# Fitting a minibinder to a bacterial acyl carrier protein

The surface this binder covers runs along one helix of the acyl carrier protein from Thermoflexibacter ruber, through the following loop and onto a short helical stretch. It mixes hydrophobic side chains with amides and carboxylates. The binder is a helical miniprotein of 92 residues. All the structures and binding changes here are computed, not measured.

Target sequence: MEQILKEFQKVLTQNFFVKPDAVGYTKSFYEDLKLSESEFVAMIAHTENAFHIQIADNEIPKIRRVRDIVKYINQSQMQ

Starting binder: MEKGIKEAEELIKKVKDENTKKALTEILDLAKKREKPDSKKAINILKKYGGSDEAIINFRAAQVSVILEHGVSDEQINEFMVVAILLYLKSQ

The binder presents mainly its fourth helix, with some contact from the third. Each variant mutates the working design, the best binder so far, and is compared with it.

## Ile43 to Val

Binder Ile43, in the third helix, only grazes target Gln54. Shortening it to Val leaves predicted binding about as it is. Valine grazes the same residue, so the missing methyl group probably contributes little. The starting binder remains the working design.

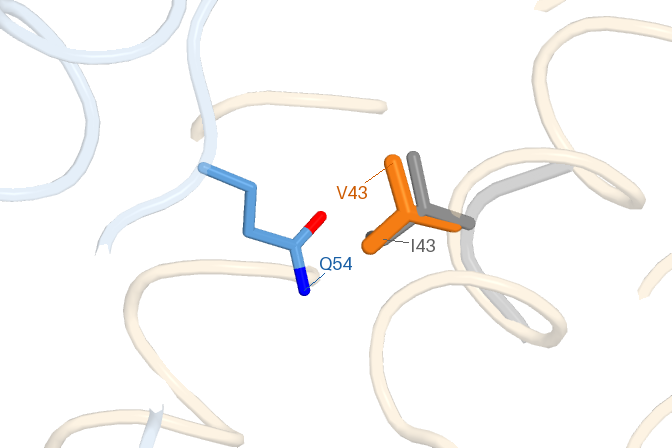
Ile43 to Val beside target Gln54, with the old side chain gray, the new one orange and the target's residues blue. Dashes in these pictures mark polar contacts in a single prediction; the text goes by what most predictions agree on, which may be fewer bonds.

## Ile43 to Met, Arg60 to Lys, Val64 to Arg, Ile77 to Leu

In the fourth helix, binder Arg60 forms salt bridges with target Glu48 and Asp57, hydrogen-bonds to the backbone of Ile55, and lies against Ala45, Glu48 and Gln54. Binder Val64 rests on target Val41, Ile44 and Ile60. The binder's Ile43 is peripheral, and its Ile77 has no steady contact.

These mutations likely disfavor complex formation strongly, and no reliable bound arrangement emerges. Lysine keeps the charge but lacks arginine's broad hydrogen-bonding head, while Arg64 would bring a charge onto a hydrophobic patch. Either could be responsible.

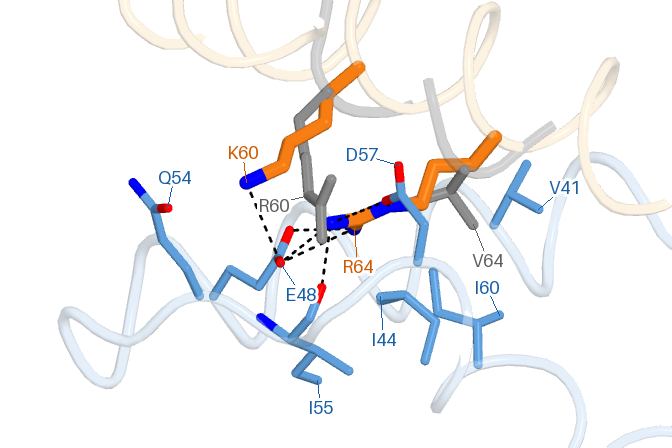
Val64 to Arg and Arg60 to Lys, with target Val41, Ile44, Glu48, Asp57 and Ile60.

## Ile43 to Leu, Arg60 to His, Ala61 to Leu

Binder Ile43 and the salt-bridging Arg60 change again, along with Ala61, which just brushes target Val41 and Ala45. The prediction is that binding falls sharply, with the docking left uncertain. Histidine is shorter and mostly neutral, so it probably cannot span the target's carboxylates, and Leu61 may crowd the target helix.

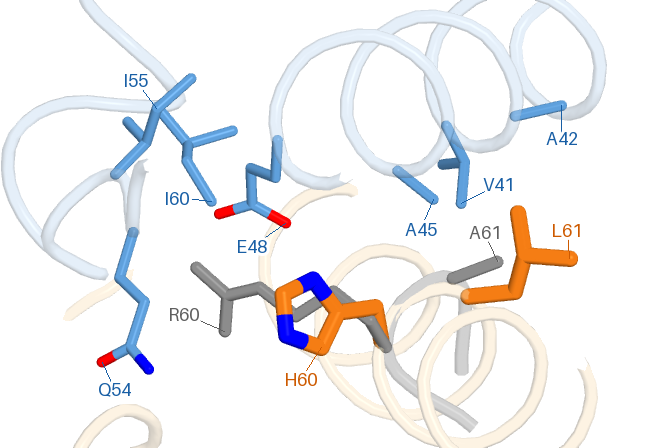
Arg60 to His and Ala61 to Leu, with target Val41, Ala45, Glu48 and Gln54.

## Ser39 to Lys, Ile43 to Phe, Asp53 to Glu, Val72 to Leu

Binder Ser39, in the third helix, hydrogen-bonds to target Gln54 and Asp57. The binder's Ile43 and Asp53 skim target Gln54 and Asn49 respectively, and its loop residue Val72 touches target Asp57. This variant is expected to weaken the complex.

Lys39 gains a salt bridge to target Asp57, Phe43 leans on Gln54, Glu53 hydrogen-bonds to Asn49, and Leu72 stays on Asp57. However, the serine's hydrogen bonds go, binder Arg60 leaves target Gln54, and binder Ser65 leaves target Val41. Larger residues at the rim may be unseating the center.

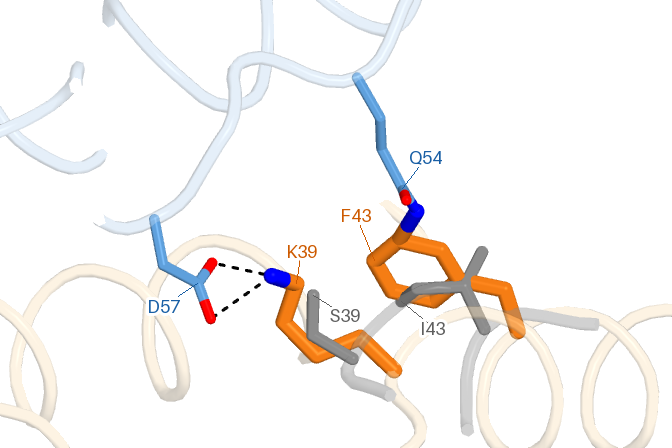
Ser39 to Lys and Ile43 to Phe, with target Gln54 and Asp57.

## Ile57 to Lys, Arg60 to Leu, Leu68 to Glu

Binder Ile57 covers target Ala45, His46 and Asn49. Further along the helix, beyond Arg60 and its salt bridges, binder Leu68 meets target Phe40, Ile60 and Pro61. These mutations greatly weaken modelled binding and leave no dependable pose. The likely trouble is inverted chemistry, with charges at the packing positions and a hydrocarbon facing the carboxylates.

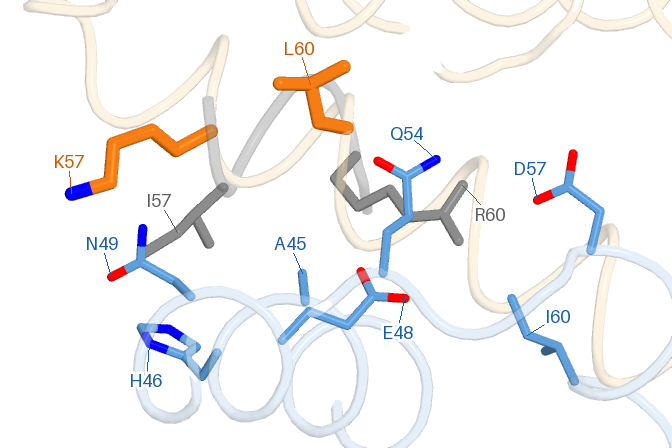
Arg60 to Leu and Ile57 to Lys laid onto the earlier design's pose, with target Ala45, His46, Glu48, Asn49 and Asp57.

## Val64 to Ile, Ser65 to Leu, Ala84 to Val

Binder Val64 sits on target Val41, Ile44 and Ile60, and binder Ser65 touches target Val41. Ala84, in the binder's fifth helix, has no steady contact. This combination likely favors complex formation, and it becomes the working design.

Ile64 keeps the valine's partners and adds target Ala45, while Leu65 reaches target Glu37 as well as Val41. Val84 stays clear. Binder Ala61 settles onto target Val41, though binder Val72 leaves target Asp57 and binder Glu69 comes near the like-charged target Glu37. Fuller coverage of the hydrophobic patch plausibly explains the gain, but the contributions cannot be separated.

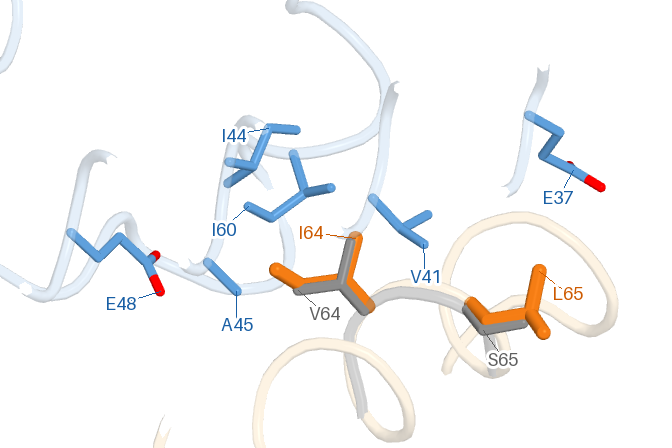
Val64 to Ile and Ser65 to Leu, with target Glu37, Val41, Ile44, Ala45 and Ile60.

## Asp53 to Leu, Ile57 to Val, Leu68 to Met

Binder Asp53 skims target Asn49, binder Ile57 covers target Ala45, His46 and Asn49, and binder Leu68 meets target Phe40, Ile60 and Pro61. Here predicted binding goes down.

Leu53 lies against target Asn49 and Val57 keeps the isoleucine's partners, but Met68 misses target Pro61, and binder Ile67 loses target Ile60. The packing may loosen at this end of the helix, so even conservative exchanges can carry a cost.

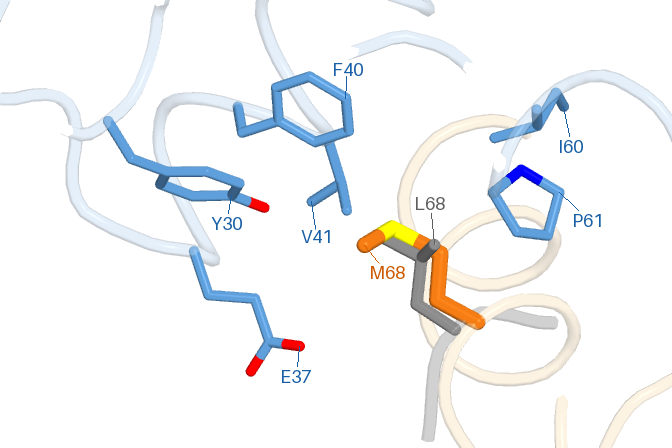
Leu68 to Met, with target Phe40, Ile60 and Pro61.

## Ile77 to Ala

Binder Ile77 lies in the fifth helix and makes no steady contact with the target. Trimming it to Ala is expected to strengthen the complex, and the mutation joins the working design.

Ala77 makes no contact either. Binder Asp53 now rests on target Asn49 and binder Val72 returns to target Asp57, while binder Leu68 loses target Pro61. The binder's helices may settle differently, but the contacts offer no clear explanation.

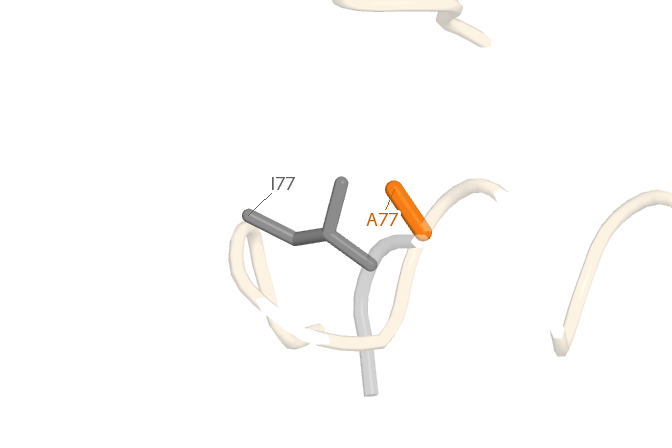
Ile77 to Ala, with no target residue close enough to be drawn.

## Ile43 to Leu, Arg60 to His, Ile67 to Thr, Glu69 to Asp

Alongside the peripheral Ile43 and salt-bridging Arg60, this variant changes binder Ile67, which lies on target Asp57, Ile60 and Pro61, and binder Glu69, near target Glu37. Computed binding becomes much weaker, and the binder cannot be placed with confidence. Histidine again probably fails to replace arginine, Thr67 offers less hydrophobic surface, and Asp69 retains the negative charge.

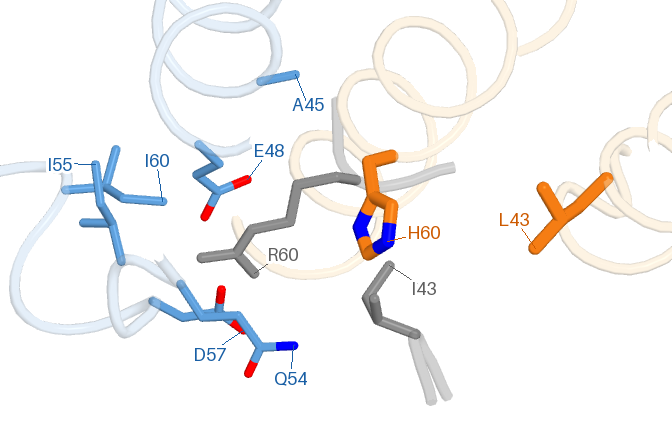
Arg60 to His and Ile43 to Leu, with target Glu48, Gln54, Ile55 and Asp57.

## Arg60 to Tyr, Ile64 to Asp, Leu65 to Met, Val72 to Tyr

Binder Arg60 bridges the target's carboxylates, and binder Ile64 covers target Val41, Ile44, Ala45 and Ile60. The binder's Leu65 touches target Glu37 and Val41, and its Val72 touches target Asp57. These mutations likely work heavily against complex formation, with no trustworthy pose. Tyrosine cannot make the salt bridges, and burying Asp64 among hydrocarbons would probably be costly.

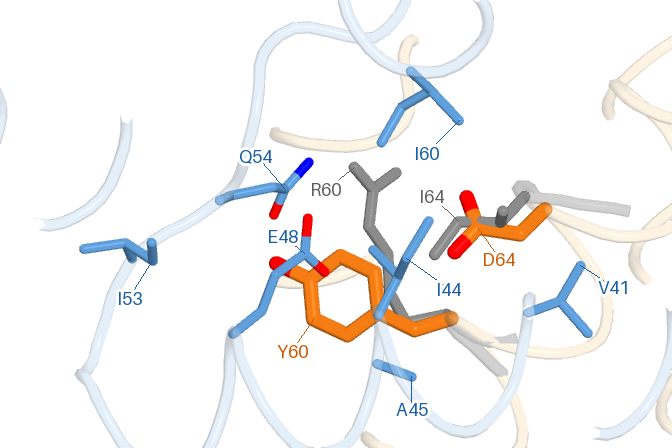
Ile64 to Asp and Arg60 to Tyr laid onto the earlier design's pose, with target Val41, Ile44, Glu48 and Ile60.

## Lys40 to Arg

Binder Lys40, in the third helix, lies against target Gln54. With Arg here, predicted binding is essentially flat. Arginine keeps the contact and adds a hydrogen bond to that residue's backbone, perhaps worth little where water competes for it. The working design keeps lysine.

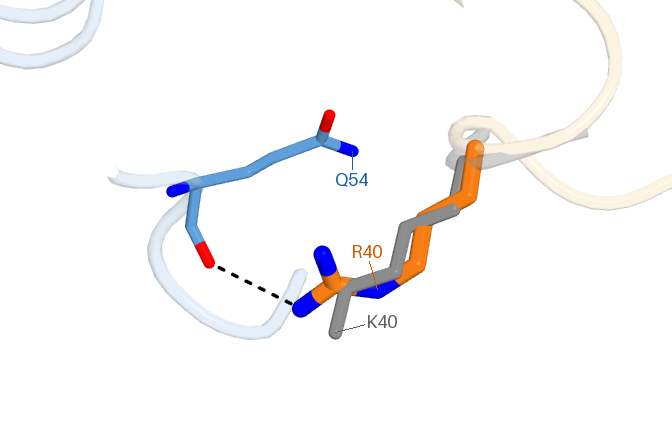
Lys40 to Arg beside target Gln54.

## Lys40 to Arg, Asn44 to Lys, Gly51 to Ala, Ala62 to Tyr

Of these binder residues, only Lys40 steadily touches the target, at Gln54. Asn44 is in the third helix, Gly51 in the following loop and Ala62 in the fourth helix. The set is expected to strengthen the complex, and all of it is carried forward.

Arg40 again hydrogen-bonds to the backbone of target Gln54, while the others remain off the interface. Since Arg40 alone made little difference, the gain seems to need at least one of them. They might steady the fold or add charge that suits an acidic target, but the contacts do not say.

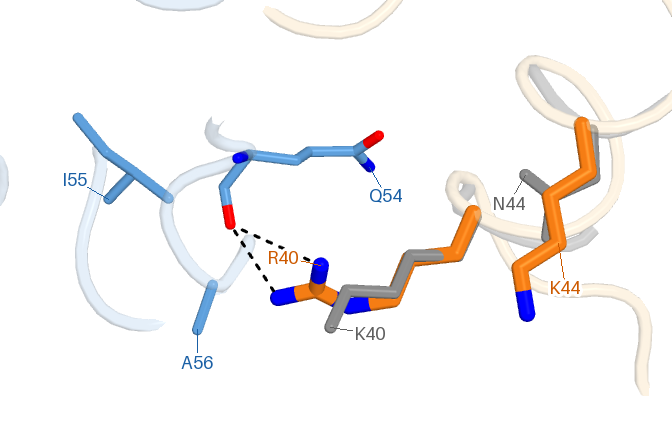
Lys40 to Arg and Asn44 to Lys, with target Gln54, Ile55 and Ala56.

## Asp53 to Leu, Ile67 to Tyr, Leu68 to Lys

Binder Asp53 rests on target Asn49, binder Ile67 on target Asp57, Ile60 and Pro61, and binder Leu68 on target Phe40 and Ile60. The effect on modelled binding is a large loss.

Leu53 keeps its partner, but Tyr67 retains only target Asp57. Lys68 stays on target Phe40 and hydrogen-bonds to Tyr30. Both have left target Ile60, and the new hydrogen bond seems poor compensation for that hydrophobic packing.

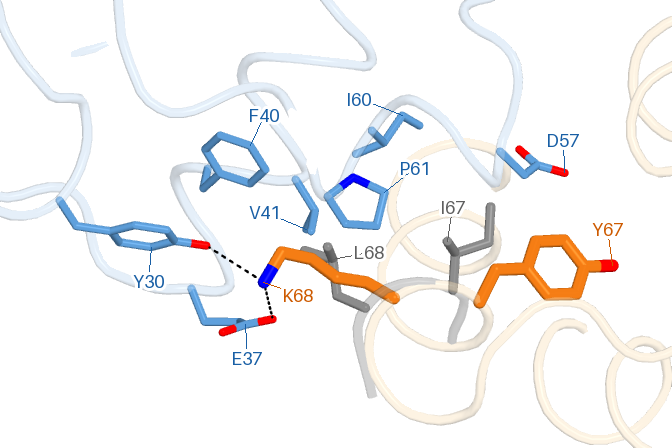
Leu68 to Lys and Ile67 to Tyr, with target Tyr30, Phe40, Asp57, Ile60 and Pro61.

## Ile43 to Tyr, Ile57 to Thr, Leu68 to Phe

Binder Ile43 grazes target Gln54, binder Ile57 covers target Ala45, His46 and Asn49, and binder Leu68 meets target Phe40 and Ile60. This variant likely disfavors complex formation by a wide margin.

Phe68 spreads further, adding target Val41, Ile44 and Pro61, but Thr57 loses target Asn49. Tyr43 presses on target Gln54, and binder Ser39 and Arg40 both lose their hold on that residue. The tyrosine may displace its neighbors, while threonine is probably too small and polar for its site.

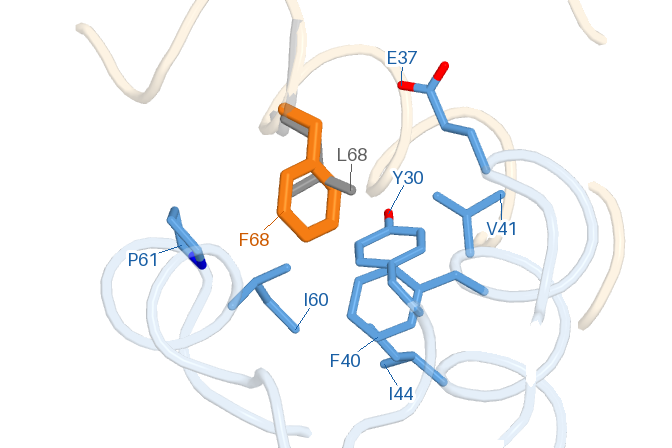
Leu68 to Phe, with target Phe40, Val41, Ile44, Ile60 and Pro61.

## Ser39 to Ala, Arg60 to Ala, Leu68 to Phe

Binder Ser39 and Arg60 both make polar contacts around target Gln54 and Asp57, while binder Leu68 sits on target Phe40 and Ile60. Predicted binding drops steeply, and no convincing pose remains. The alanines strip out hydrogen bonds and salt bridges that probably hold the binder in register.

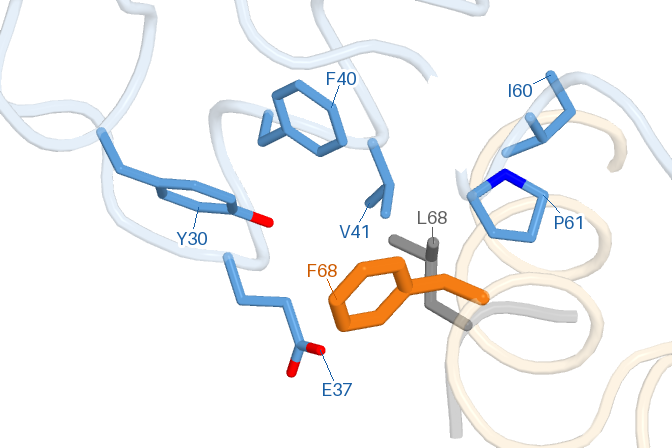
Leu68 to Phe laid onto the earlier design's pose, with target Phe40, Val41, Ile60 and Pro61.

## Ile57 to Ser

Binder Ile57 spans target Ala45, His46 and Asn49. Replacing it with Ser is expected to weaken the complex greatly.

Serine only brushes target Asn49. Binder Arg60 also loses target Ala45 and binder Ala61 loses target Val41, although binder Leu65 regains contact with that valine. This lone mutation suggests that isoleucine both covers its own patch and seats the next turn of the helix.

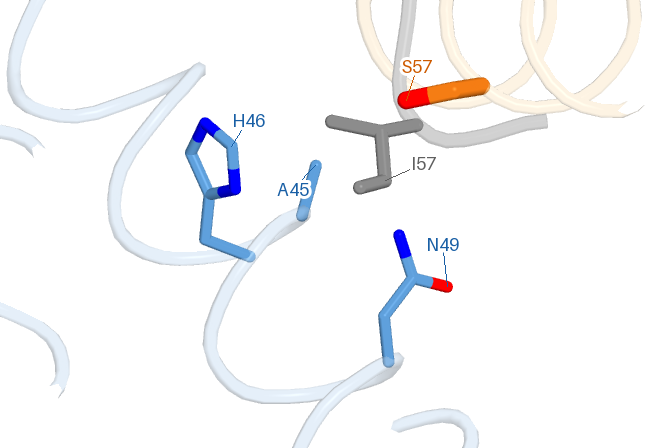
Ile57 to Ser, with target Ala45, His46 and Asn49.

## Arg40 to Thr, Leu68 to Phe, Glu69 to Arg

Binder Arg40 lies on target Gln54 and hydrogen-bonds to its backbone. Binder Leu68 meets target Phe40 and Ile60, and binder Glu69 sits near target Glu37. Together these mutations weaken computed binding.

Thr40 hydrogen-bonds to target Gln54 but no longer packs against it. Phe68 adds target Ile44 and Pro61, Arg69 forms a salt bridge with target Glu37, and binder Leu65 picks up target Val41. These mostly favorable-looking contacts do not explain the loss. Arginine's packing may be missed, or the phenyl ring may fit poorly.

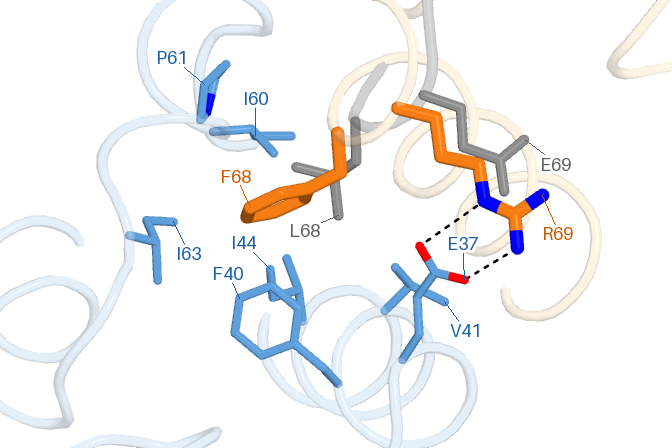
Leu68 to Phe and Glu69 to Arg, with target Glu37, Phe40, Ile44, Ile60 and Pro61.

## What this target wants from a binder

The best design carries Lys40 to Arg, Asn44 to Lys, Gly51 to Ala, Ala62 to Tyr, Val64 to Ile, Ser65 to Leu, Ile77 to Ala and Ala84 to Val. Its interface is confidently modelled, and it is predicted to bind far better than the starting binder.

Final binder: MEKGIKEAEELIKKVKDENTKKALTEILDLAKKREKPDSRKAIKILKKYGASDEAIINFRAYQILVILEHGVSDEQANEFMVVVILLYLKSQ

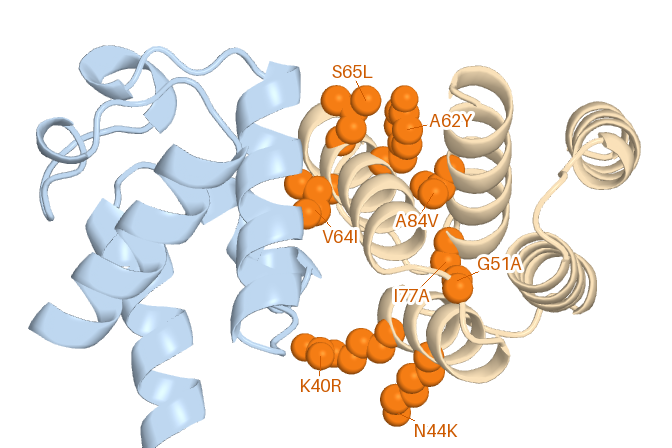
The final complex, with the target pale blue, the binder pale orange and side chains that differ from the start as orange spheres.

The predictions favor a helix with aliphatic side chains on either side of an arginine. Binder Ile57 covers target Ala45, His46 and Asn49, and is the clearest individual requirement. Binder Ile64, Ile67 and Leu68 gather around target Ile60, with Ala61 and Leu65 along the target's Val41 and Glu37 edge. Binder Arg60 links target Glu48, Asp57 and the Ile55 backbone. Every variant lacking it loses a reliable pose, although it is never mutated alone.

At the rim, the predictions favor a small hydrogen-bonding Ser39 and a long Arg40 or Lys40 on the binder, facing target Gln54, with Ile or Val at binder position 43. Positions away from the interface are also worth exploring, as Ile77 to Ala shows.

They argue against small polar residues at binder position 57, charges at 57, 64 or 68, and aromatic rings at 43, 67 or 68, though most of that evidence comes from combined mutations. An extra salt bridge or broader contact does not reliably improve predicted binding, so the central packing and the arginine's network should come first.